The target is a caspase family p20 domain-containing protein from Eleutherodactylus coqui.

Target sequence: MDYPEKGLCVIINMEEFSKGLDRREGSDCDVKSIEGVFEIIGFTVKVLTDETCPELLNSLKKVAEEDHSKRSCFVCVIMSHGKEGKFFCSDNKSFEDDKLFDLFNGKNCRSLVGKPKVFFLQVI

Starting nanobody, numbered sequentially along the chain rather than by an antibody scheme: QVQLQESGGGLVQAGGSLRLSCAASRSLDNALFLNWYRQPPGMQRELVATIDSSDNTYYADSVKGRFTISRDRARNTVYLQMNSLKPEDTGVYYCNALIGNLRSRSLGPYWGQGTQVTVSS

The two are predicted to dock like this:
Amino acid sequence: MDYPEKGLCVIINMEEFSKGLDRREGSDCDVKSIEGVFEIIGFTVKVLTDETCPELLNSLKKVAEEDHSKRSCFVCVIMSHGKEGKFFCSDNKSFEDDKLFDLFNGKNCRSLVGKPKVFFLQVI
Amino acid sequence: QVQLQESGGGLVQAGGSLRLSCAASRSLDNALFLNWYRQPPGMQRELVATIDSSDNTYYADSVKGRFTISRDRARNTVYLQMNSLKPEDTGVYYCNALIGNLRSRSLGPYWGQGTQVTVSS
């Protein structure tokens, strides 16, 4: 491996919603289980819990602005309610999958250019 | 959807061996990670072993050198060979699949129902 660090795994977990959507029971246990897999493989794991769509966008922009030059890849796990092409934040607003992908593309995240970017989209 | 079913648990004396199996209802060829977890009595579920899509294996420190994860792609089955068992290995063992798909809404994690392993002193 040419890089000293495996990379970040960002887990986005929406368990509680302000209205209209059912609480995702047991999601914290699923998060801990997934976190364990990525930690044992060598990832640094960050968990974002119950953010609103504006909060999530800001958090993801900060992740994309980090210097990933010493990292081999990037992983993002989405655990929320959703529909085709989008998932919901804790404020019941939708976040489009393509917007998530675009935050980490070669234009918006240069230190991940040419590196694997893997997105796991769990929706219920 | 993928359904996972563990088997092979039971009662065994310390120093003994068991082989756990996890049968999948369909192909796991697109799984990025296949995992074994355990839940000791009164404790949280903990990761035991992982095998990735390239068959690289990873183990918790507490089981390194004693446990081996493997898979049979033709039979859609994941195994956990557990040797030199200790009472501390007692718990419910679960298999788990993380299937990678950029646009899928049914990514997982997929969990089995668990199989009890009891190691007596």

All structures and effects described here are computed predictions, and none has been verified by measurement.

## Candidate 1: S106→T

The predicted effect of S106→T on binding, judged against the starting nanobody, is neutral. In CDR3, serine only grazes target L121, and threonine grazes target Q122 instead. Binder L102 trades target F119 for V118, and binder Y37 loses target V37. The extra methyl group appears to reshuffle contacts without adding support, so the starting nanobody remains the template.

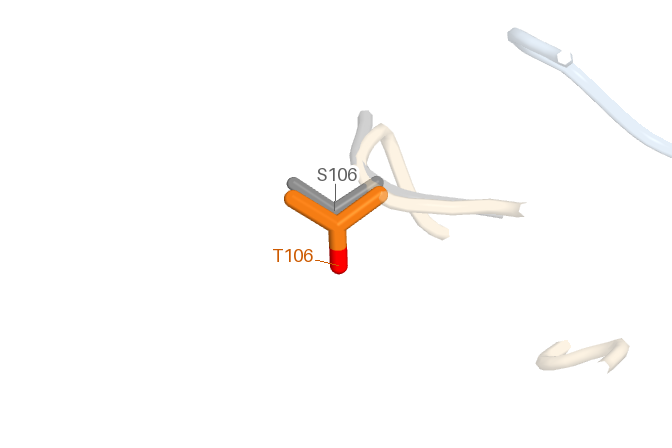
S106→T, with the old side chain in gray and the new one in orange; target residues, blue in these close-ups, are too distant to appear here. Only one of the repeated predictions is pictured each time, with dashes for its possible hydrogen bonds; the description keeps to bonds found in a majority of the models.

## Candidate 2: Y59→W

Should the binder carry Y59→W, its predicted affinity holds steady. This CDR2 position lies at the margin of the interface, where tyrosine just brushes target I40. Tryptophan does no more, so its larger ring seems to find no additional surface to cover. Y59 stays.

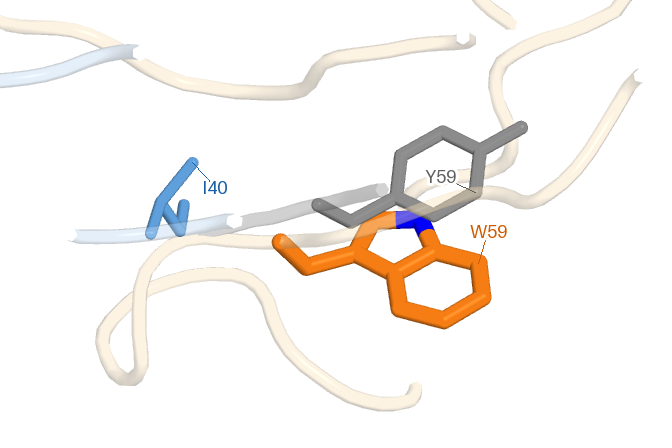
Y59→W beside target I40.

## Candidate 3: T50→E

Predicted consequence of T50→E: weakened binding. T50, in CDR2, makes light contact with target V37, I40 and I41, a hydrophobic patch on a helix. With glutamate, the complex has no reliably predicted arrangement, so the new contacts are unknown. A longer, charged side chain plausibly fits poorly here, since it would shed water without finding a polar partner. The template keeps T50.

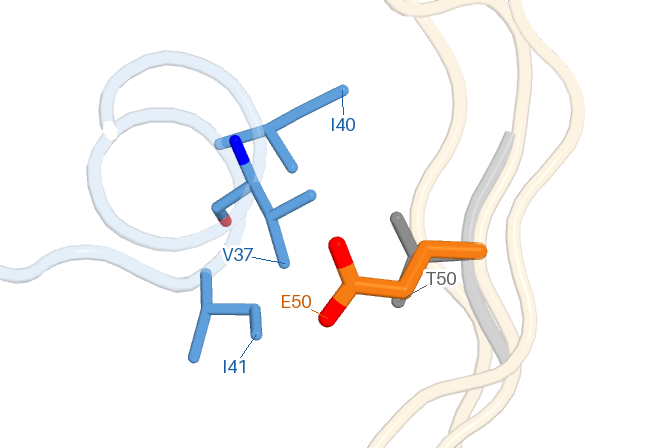
T50→E, with the variant laid onto the template's pose near target V37, I40 and I41.

## Candidate 4: N101→H

Judged against the template, N101→H has a neutral effect on predicted binding. Both asparagine and histidine at this CDR3 position only skim target F119, so the imidazole ring gains no real aromatic contact. Binder Y37 loses its contact with target V37 at no evident cost. The mutation is not kept.

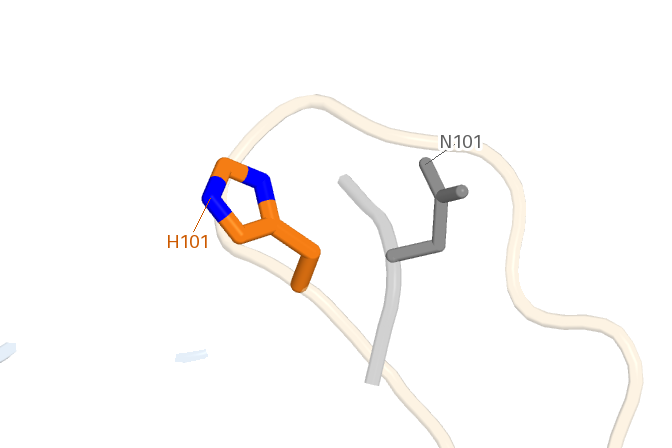
N101→H, with no target residue near enough to be drawn.

## Candidate 5: G100→F

With G100→F, the binder's predicted affinity rises sharply. Glycine, which has no side chain, leaves this CDR3 position scarcely in contact with F120 on a target strand. Phenylalanine rests against that residue, probably covering hydrophobic surface that glycine leaves open.

The binder also settles into a different position. Its L47 gains target G36 and its S106 gains target Q122, while its Y37, L102 and R103 lose target V37, F119 and F101, respectively. The benefit may therefore come from the overall fit as well as the new contact. This candidate becomes the template.

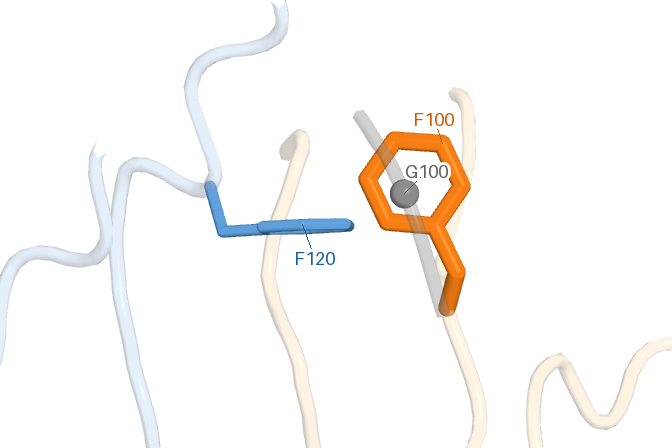
G100→F beside target F120.

## Candidate 6: Y58→I

Predicted consequence of Y58→I: greatly weakened binding. In the template, this CDR2 tyrosine lies against I40 and I41 on the target helix. With isoleucine, no dependable binding geometry emerges. Hydrophobic character alone is apparently not enough, and the reach and broad face of the ring may be what this patch needs. Y58 is retained.

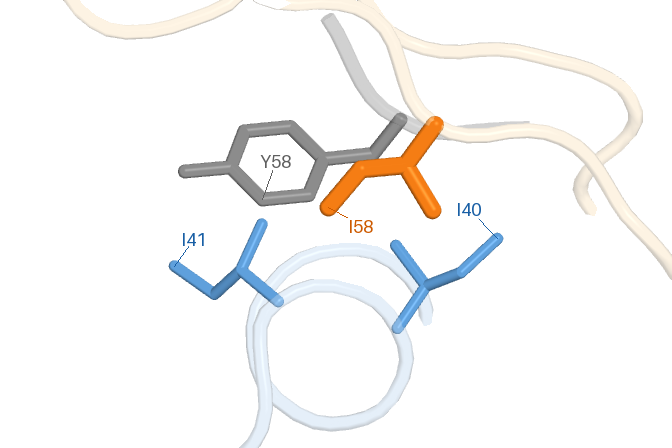
Y58→I beside target I40 and I41.

## Candidate 7: G108→Y

The expected effect of G108→Y on binding, relative to the template, is a large improvement. This CDR3 glycine hardly reaches target I124, whereas tyrosine sits against it, with no contacts gained or lost elsewhere. The ring likely shields the hydrophobic isoleucine from water, and replacing glycine may also make the loop less flexible. The template now carries F100 and Y108.

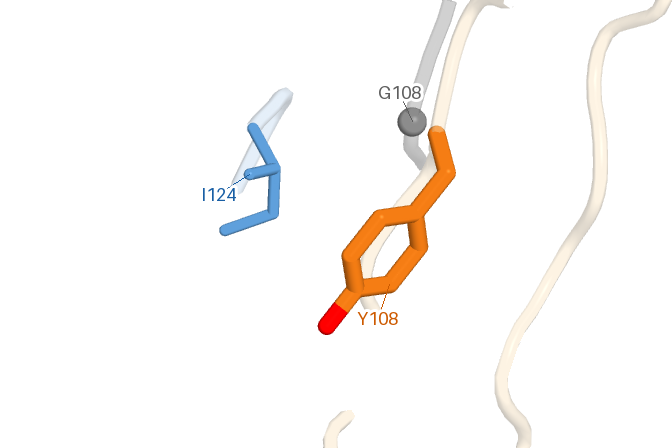
G108→Y beside target I124.

## Candidate 8: Y58→N

Should the binder carry Y58→N, its modelled affinity falls steeply. Asparagine still contacts target I40 and I41, just as tyrosine does, so the contacts alone do not explain the loss. A small polar amide presumably covers two isoleucines less well than a ring. Taken with Y58→I, this suggests that the position needs a large, flat side chain. The template is unchanged.

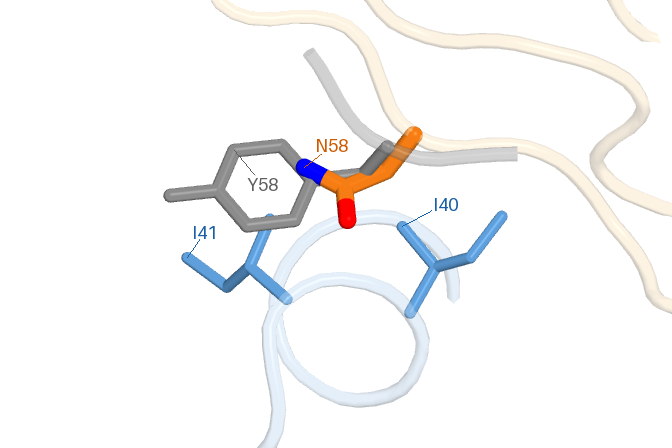
Y58→N beside target I40 and I41.

## Candidate 9: F100→Y

Predicted consequence of F100→Y: preserved binding. Tyrosine meets target F120 as phenylalanine does. The added hydroxyl is tolerated but picks up no hydrogen bond to the target, which is consistent with the two rings doing the same job. F100 stays in the template.

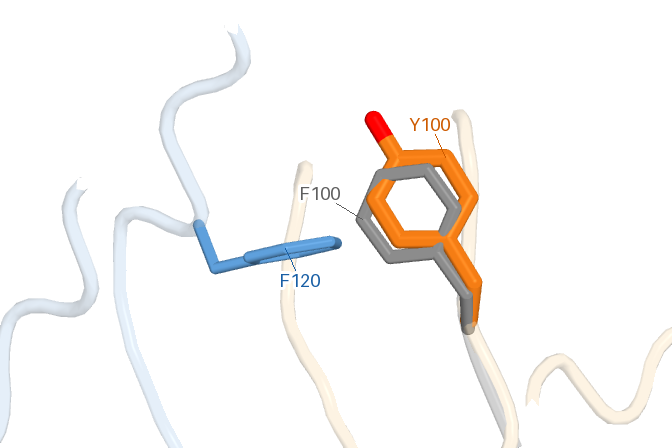
F100→Y beside target F120.

## Candidate 10: P109→M

Against the template, the computed effect of P109→M on binding is an improvement. Proline, late in CDR3, contacts target V123. Methionine keeps that contact, extends to target D30 and forms a backbone-to-backbone hydrogen bond with target I124. Binder R105 also gains contact with target F101.

Proline has no backbone NH and restricts the shape of the chain, so replacing it may let CDR3 pair more fully with the target strand. The long, uncharged side chain probably helps too. M109 joins F100 and Y108 in the template.

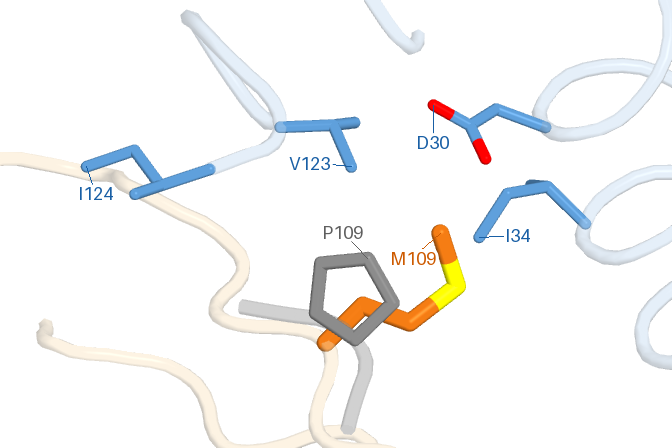
P109→M among target D30, I34, V123 and I124.

## Candidate 11: M109→E

If the binder carries M109→E, its predicted affinity drops a long way. Glutamate forms a hydrogen bond to target S33, but loses methionine's contact with target V123 and its backbone bond with I124. It also brings a negative charge close to target D30, and repulsion between the two is a likely cause of the loss. Removing proline is evidently not sufficient, because the replacement has to suit its neighbors. M109 is kept.

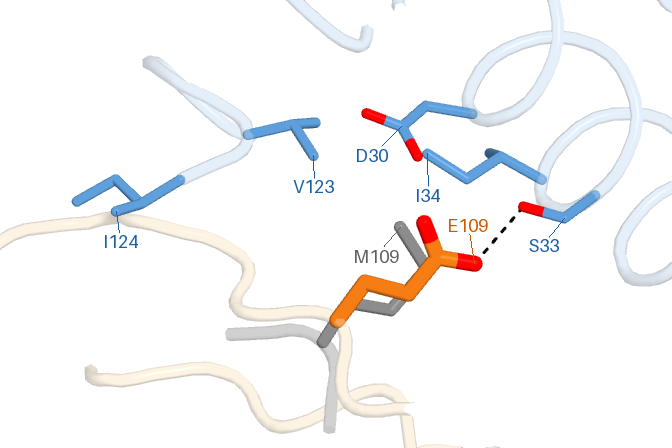
M109→E among target D30, S33, I34, V123 and I124.

## Candidate 12: F100→Q

Predicted consequence of F100→Q: binding is maintained. Glutamine lies against target F120 in place of the ring, although binder M109 loses its contact with target V123. Since a polar, nonaromatic residue serves about as well, the earlier gain over glycine probably reflects having a side chain that reaches F120, more than ring stacking. The template keeps F100.

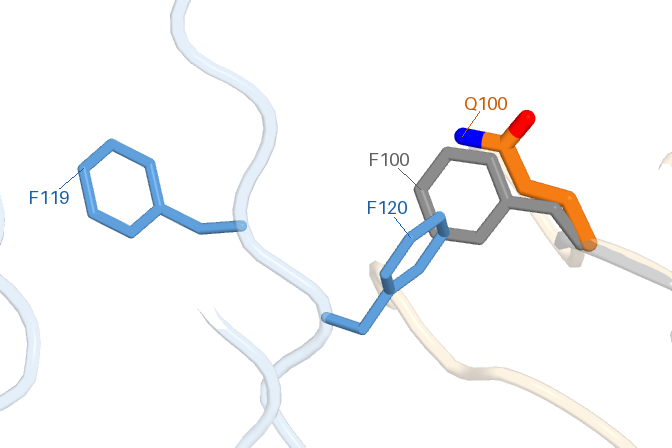
F100→Q near target F119 and F120.

## Candidate 13: L107→P

The predicted effect of L107→P on binding, judged against the template, is a large reduction. L107 anchors CDR3 in two ways: its side chain contacts target F120 and V123, and its backbone forms hydrogen bonds with the backbone of target Q122 and I124. Proline makes no lasting contact with the target.

The binder moves, and its F100 picks up target I34, F38 and V77. Meanwhile, binder L98 loses target V37, and binder R105 loses both target F101 and its backbone bond with L121. Proline probably disrupts the strand pairing while also removing leucine's hydrophobic support. L107 stays.

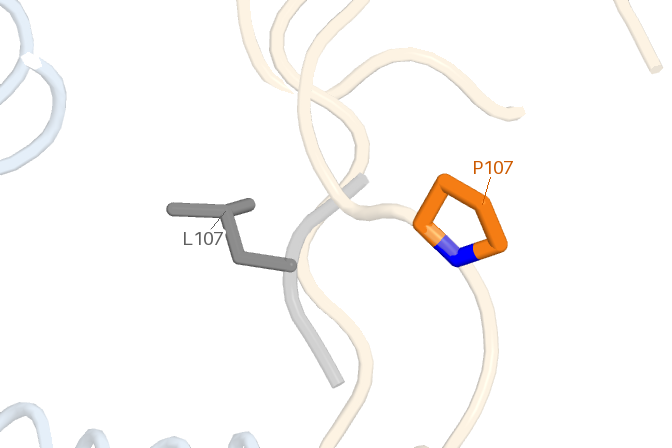
L107→P, with the template binder laid onto the new pose and no target residue near enough to be drawn.

## Candidate 14: L107→N

Should the binder carry L107→N, its expected affinity falls. Asparagine has the backbone NH that proline lacks, yet it too fails to stay in contact with the target. The binder again moves, with the same losses at its L98 and R105, and its F100 now meets target I34, V77 and Q122.

This suggests that leucine's side chain, seated against target F120 and V123, holds the backbone in place for hydrogen bonding. Proline's added constraint on the backbone may explain its larger predicted penalty. The template is unchanged.

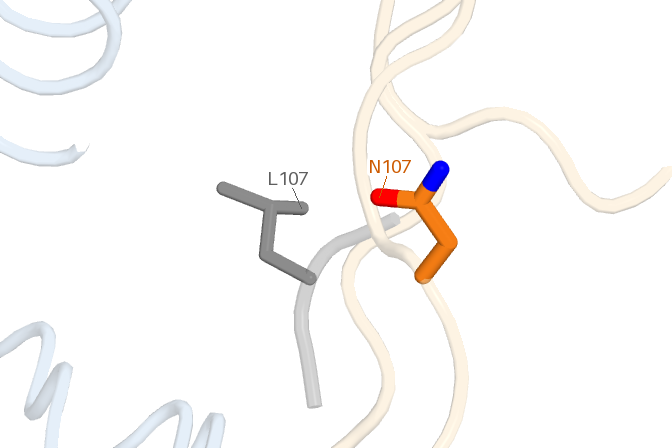
L107→N, with the template binder laid onto the new pose and no target residue close enough to show.

## Candidate 15: R105→Q

Predicted consequence of R105→Q: preserved binding. In CDR3, arginine contacts target F101 and L121 and forms a backbone hydrogen bond with L121. Glutamine keeps both interactions with L121 and gives up F101, but adds a hydrogen bond to the backbone of target F119. Binder M109 loses target V123. The positive charge seems dispensable, and the shared hold on L121 may matter more. R105 is retained.

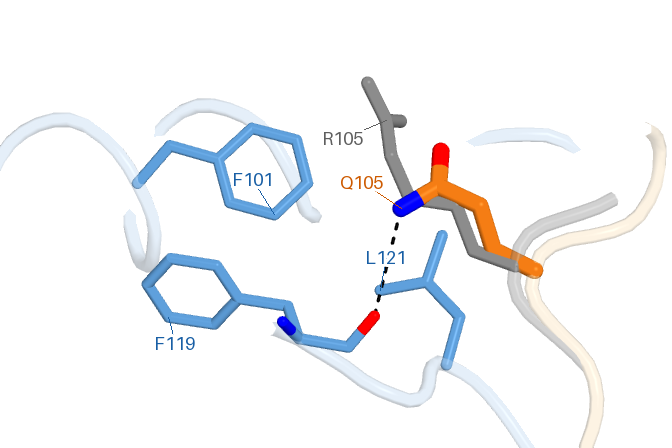
R105→Q near target F101, F119 and L121.

## Candidate 16: Y59→A

The modelled effect of Y59→A on binding, compared with the template, is neutral. Alanine has the same marginal contact with target I40 as tyrosine. Neither enlarging nor removing the ring makes an appreciable difference, so this CDR2 side chain appears to contribute little, unlike the neighboring Y58. The mutation is not carried forward.

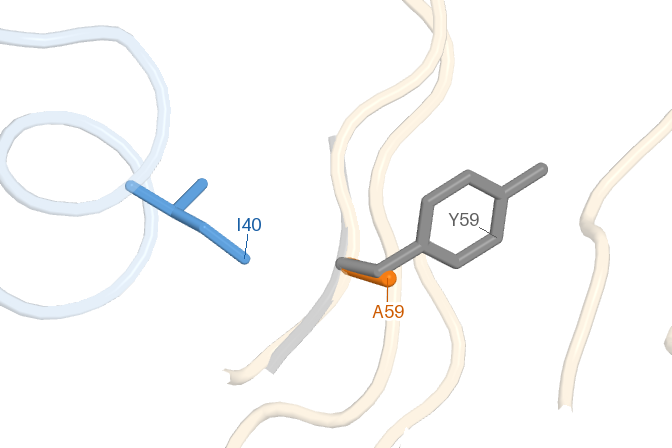
Y59→A beside target I40.

## Candidate 17: L32→I

With L32→I, the binder's predicted affinity stays level. This CDR1 leucine rests against target F120, and isoleucine preserves the contact. The two have the same size and similar hydrophobicity, and the site seems indifferent to where the side chain branches. L32 remains.

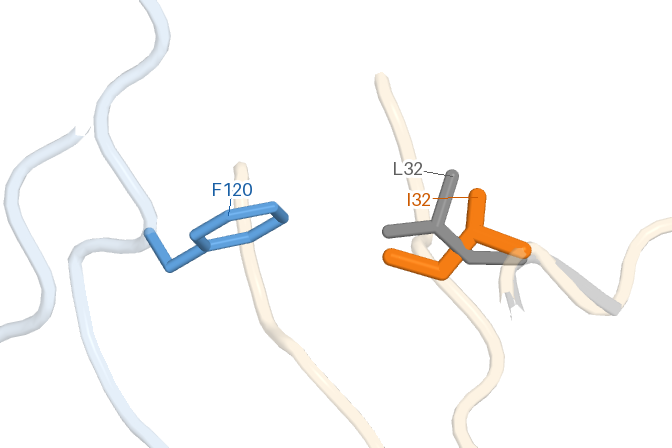
L32→I beside target F120.

## Candidate 18: F100→M

Predicted consequence of F100→M: binding is essentially unchanged. Methionine's flexible side chain contacts target F120 as phenylalanine does. Along with tyrosine and glutamine, it supports the inference that this position needs enough length to meet F120 and tolerates varied chemistry. The template keeps F100.

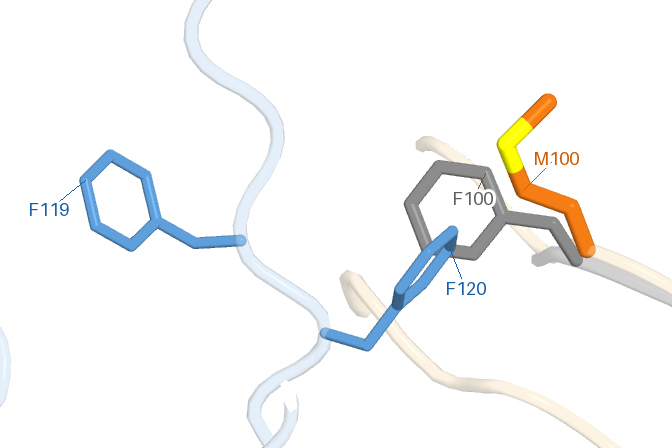
F100→M near target F119 and F120.

## The resulting design

The best design overall is candidate 10, which carries G100→F/G108→Y/P109→M, all in CDR3. It is predicted to bind far better than the starting nanobody, and its interface is modelled with confidence.

Final sequence: QVQLQESGGGLVQAGGSLRLSCAASRSLDNALFLNWYRQPPGMQRELVATIDSSDNTYYADSVKGRFTISRDRARNTVYLQMNSLKPEDTGVYYCNALIFNLRSRSLYMYWGQGTQVTVSS

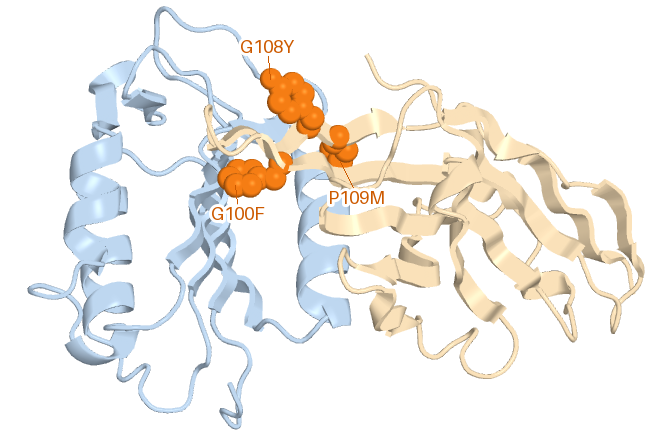
The whole final complex, with the target in pale blue, the binder in pale orange and the side chains that differ from the start as orange spheres.

## What this target wants from a binder

The predictions favor a binder that covers two largely hydrophobic surfaces. One is the target helix from S33 to I41. Binder Y58 lies against target I40 and I41, and tyrosine is strongly preferred there over isoleucine or asparagine. Binder F33, L47 and L98 add nonpolar contacts along the helix, while the framework residues Y37 and W111 meet target S33, although none of these five was varied.

The other is the target stretch from F120 to I124, where CDR3 combines backbone pairing with side-chain contact. The predictions favor leucine at binder position 107, a bulky residue such as tyrosine at 108 to cover target I124, and a long, uncharged residue such as methionine at 109. Binder position 100 needs a side chain that reaches target F120, with phenylalanine, tyrosine, glutamine and methionine performing alike. Leucine or isoleucine at 32 contacts the same target residue, and arginine or glutamine at 105 maintains the backbone bond with target L121. The mutations tried at binder positions 59, 101 and 106 make little difference.

The predictions disfavor glycine at binder positions 100 and 108, proline at 107 and 109, and a small polar residue at 58 or 107. They also argue against glutamate at 50, which faces the hydrophobic helix patch, and at 109, which lies beside the negative charge of target D30.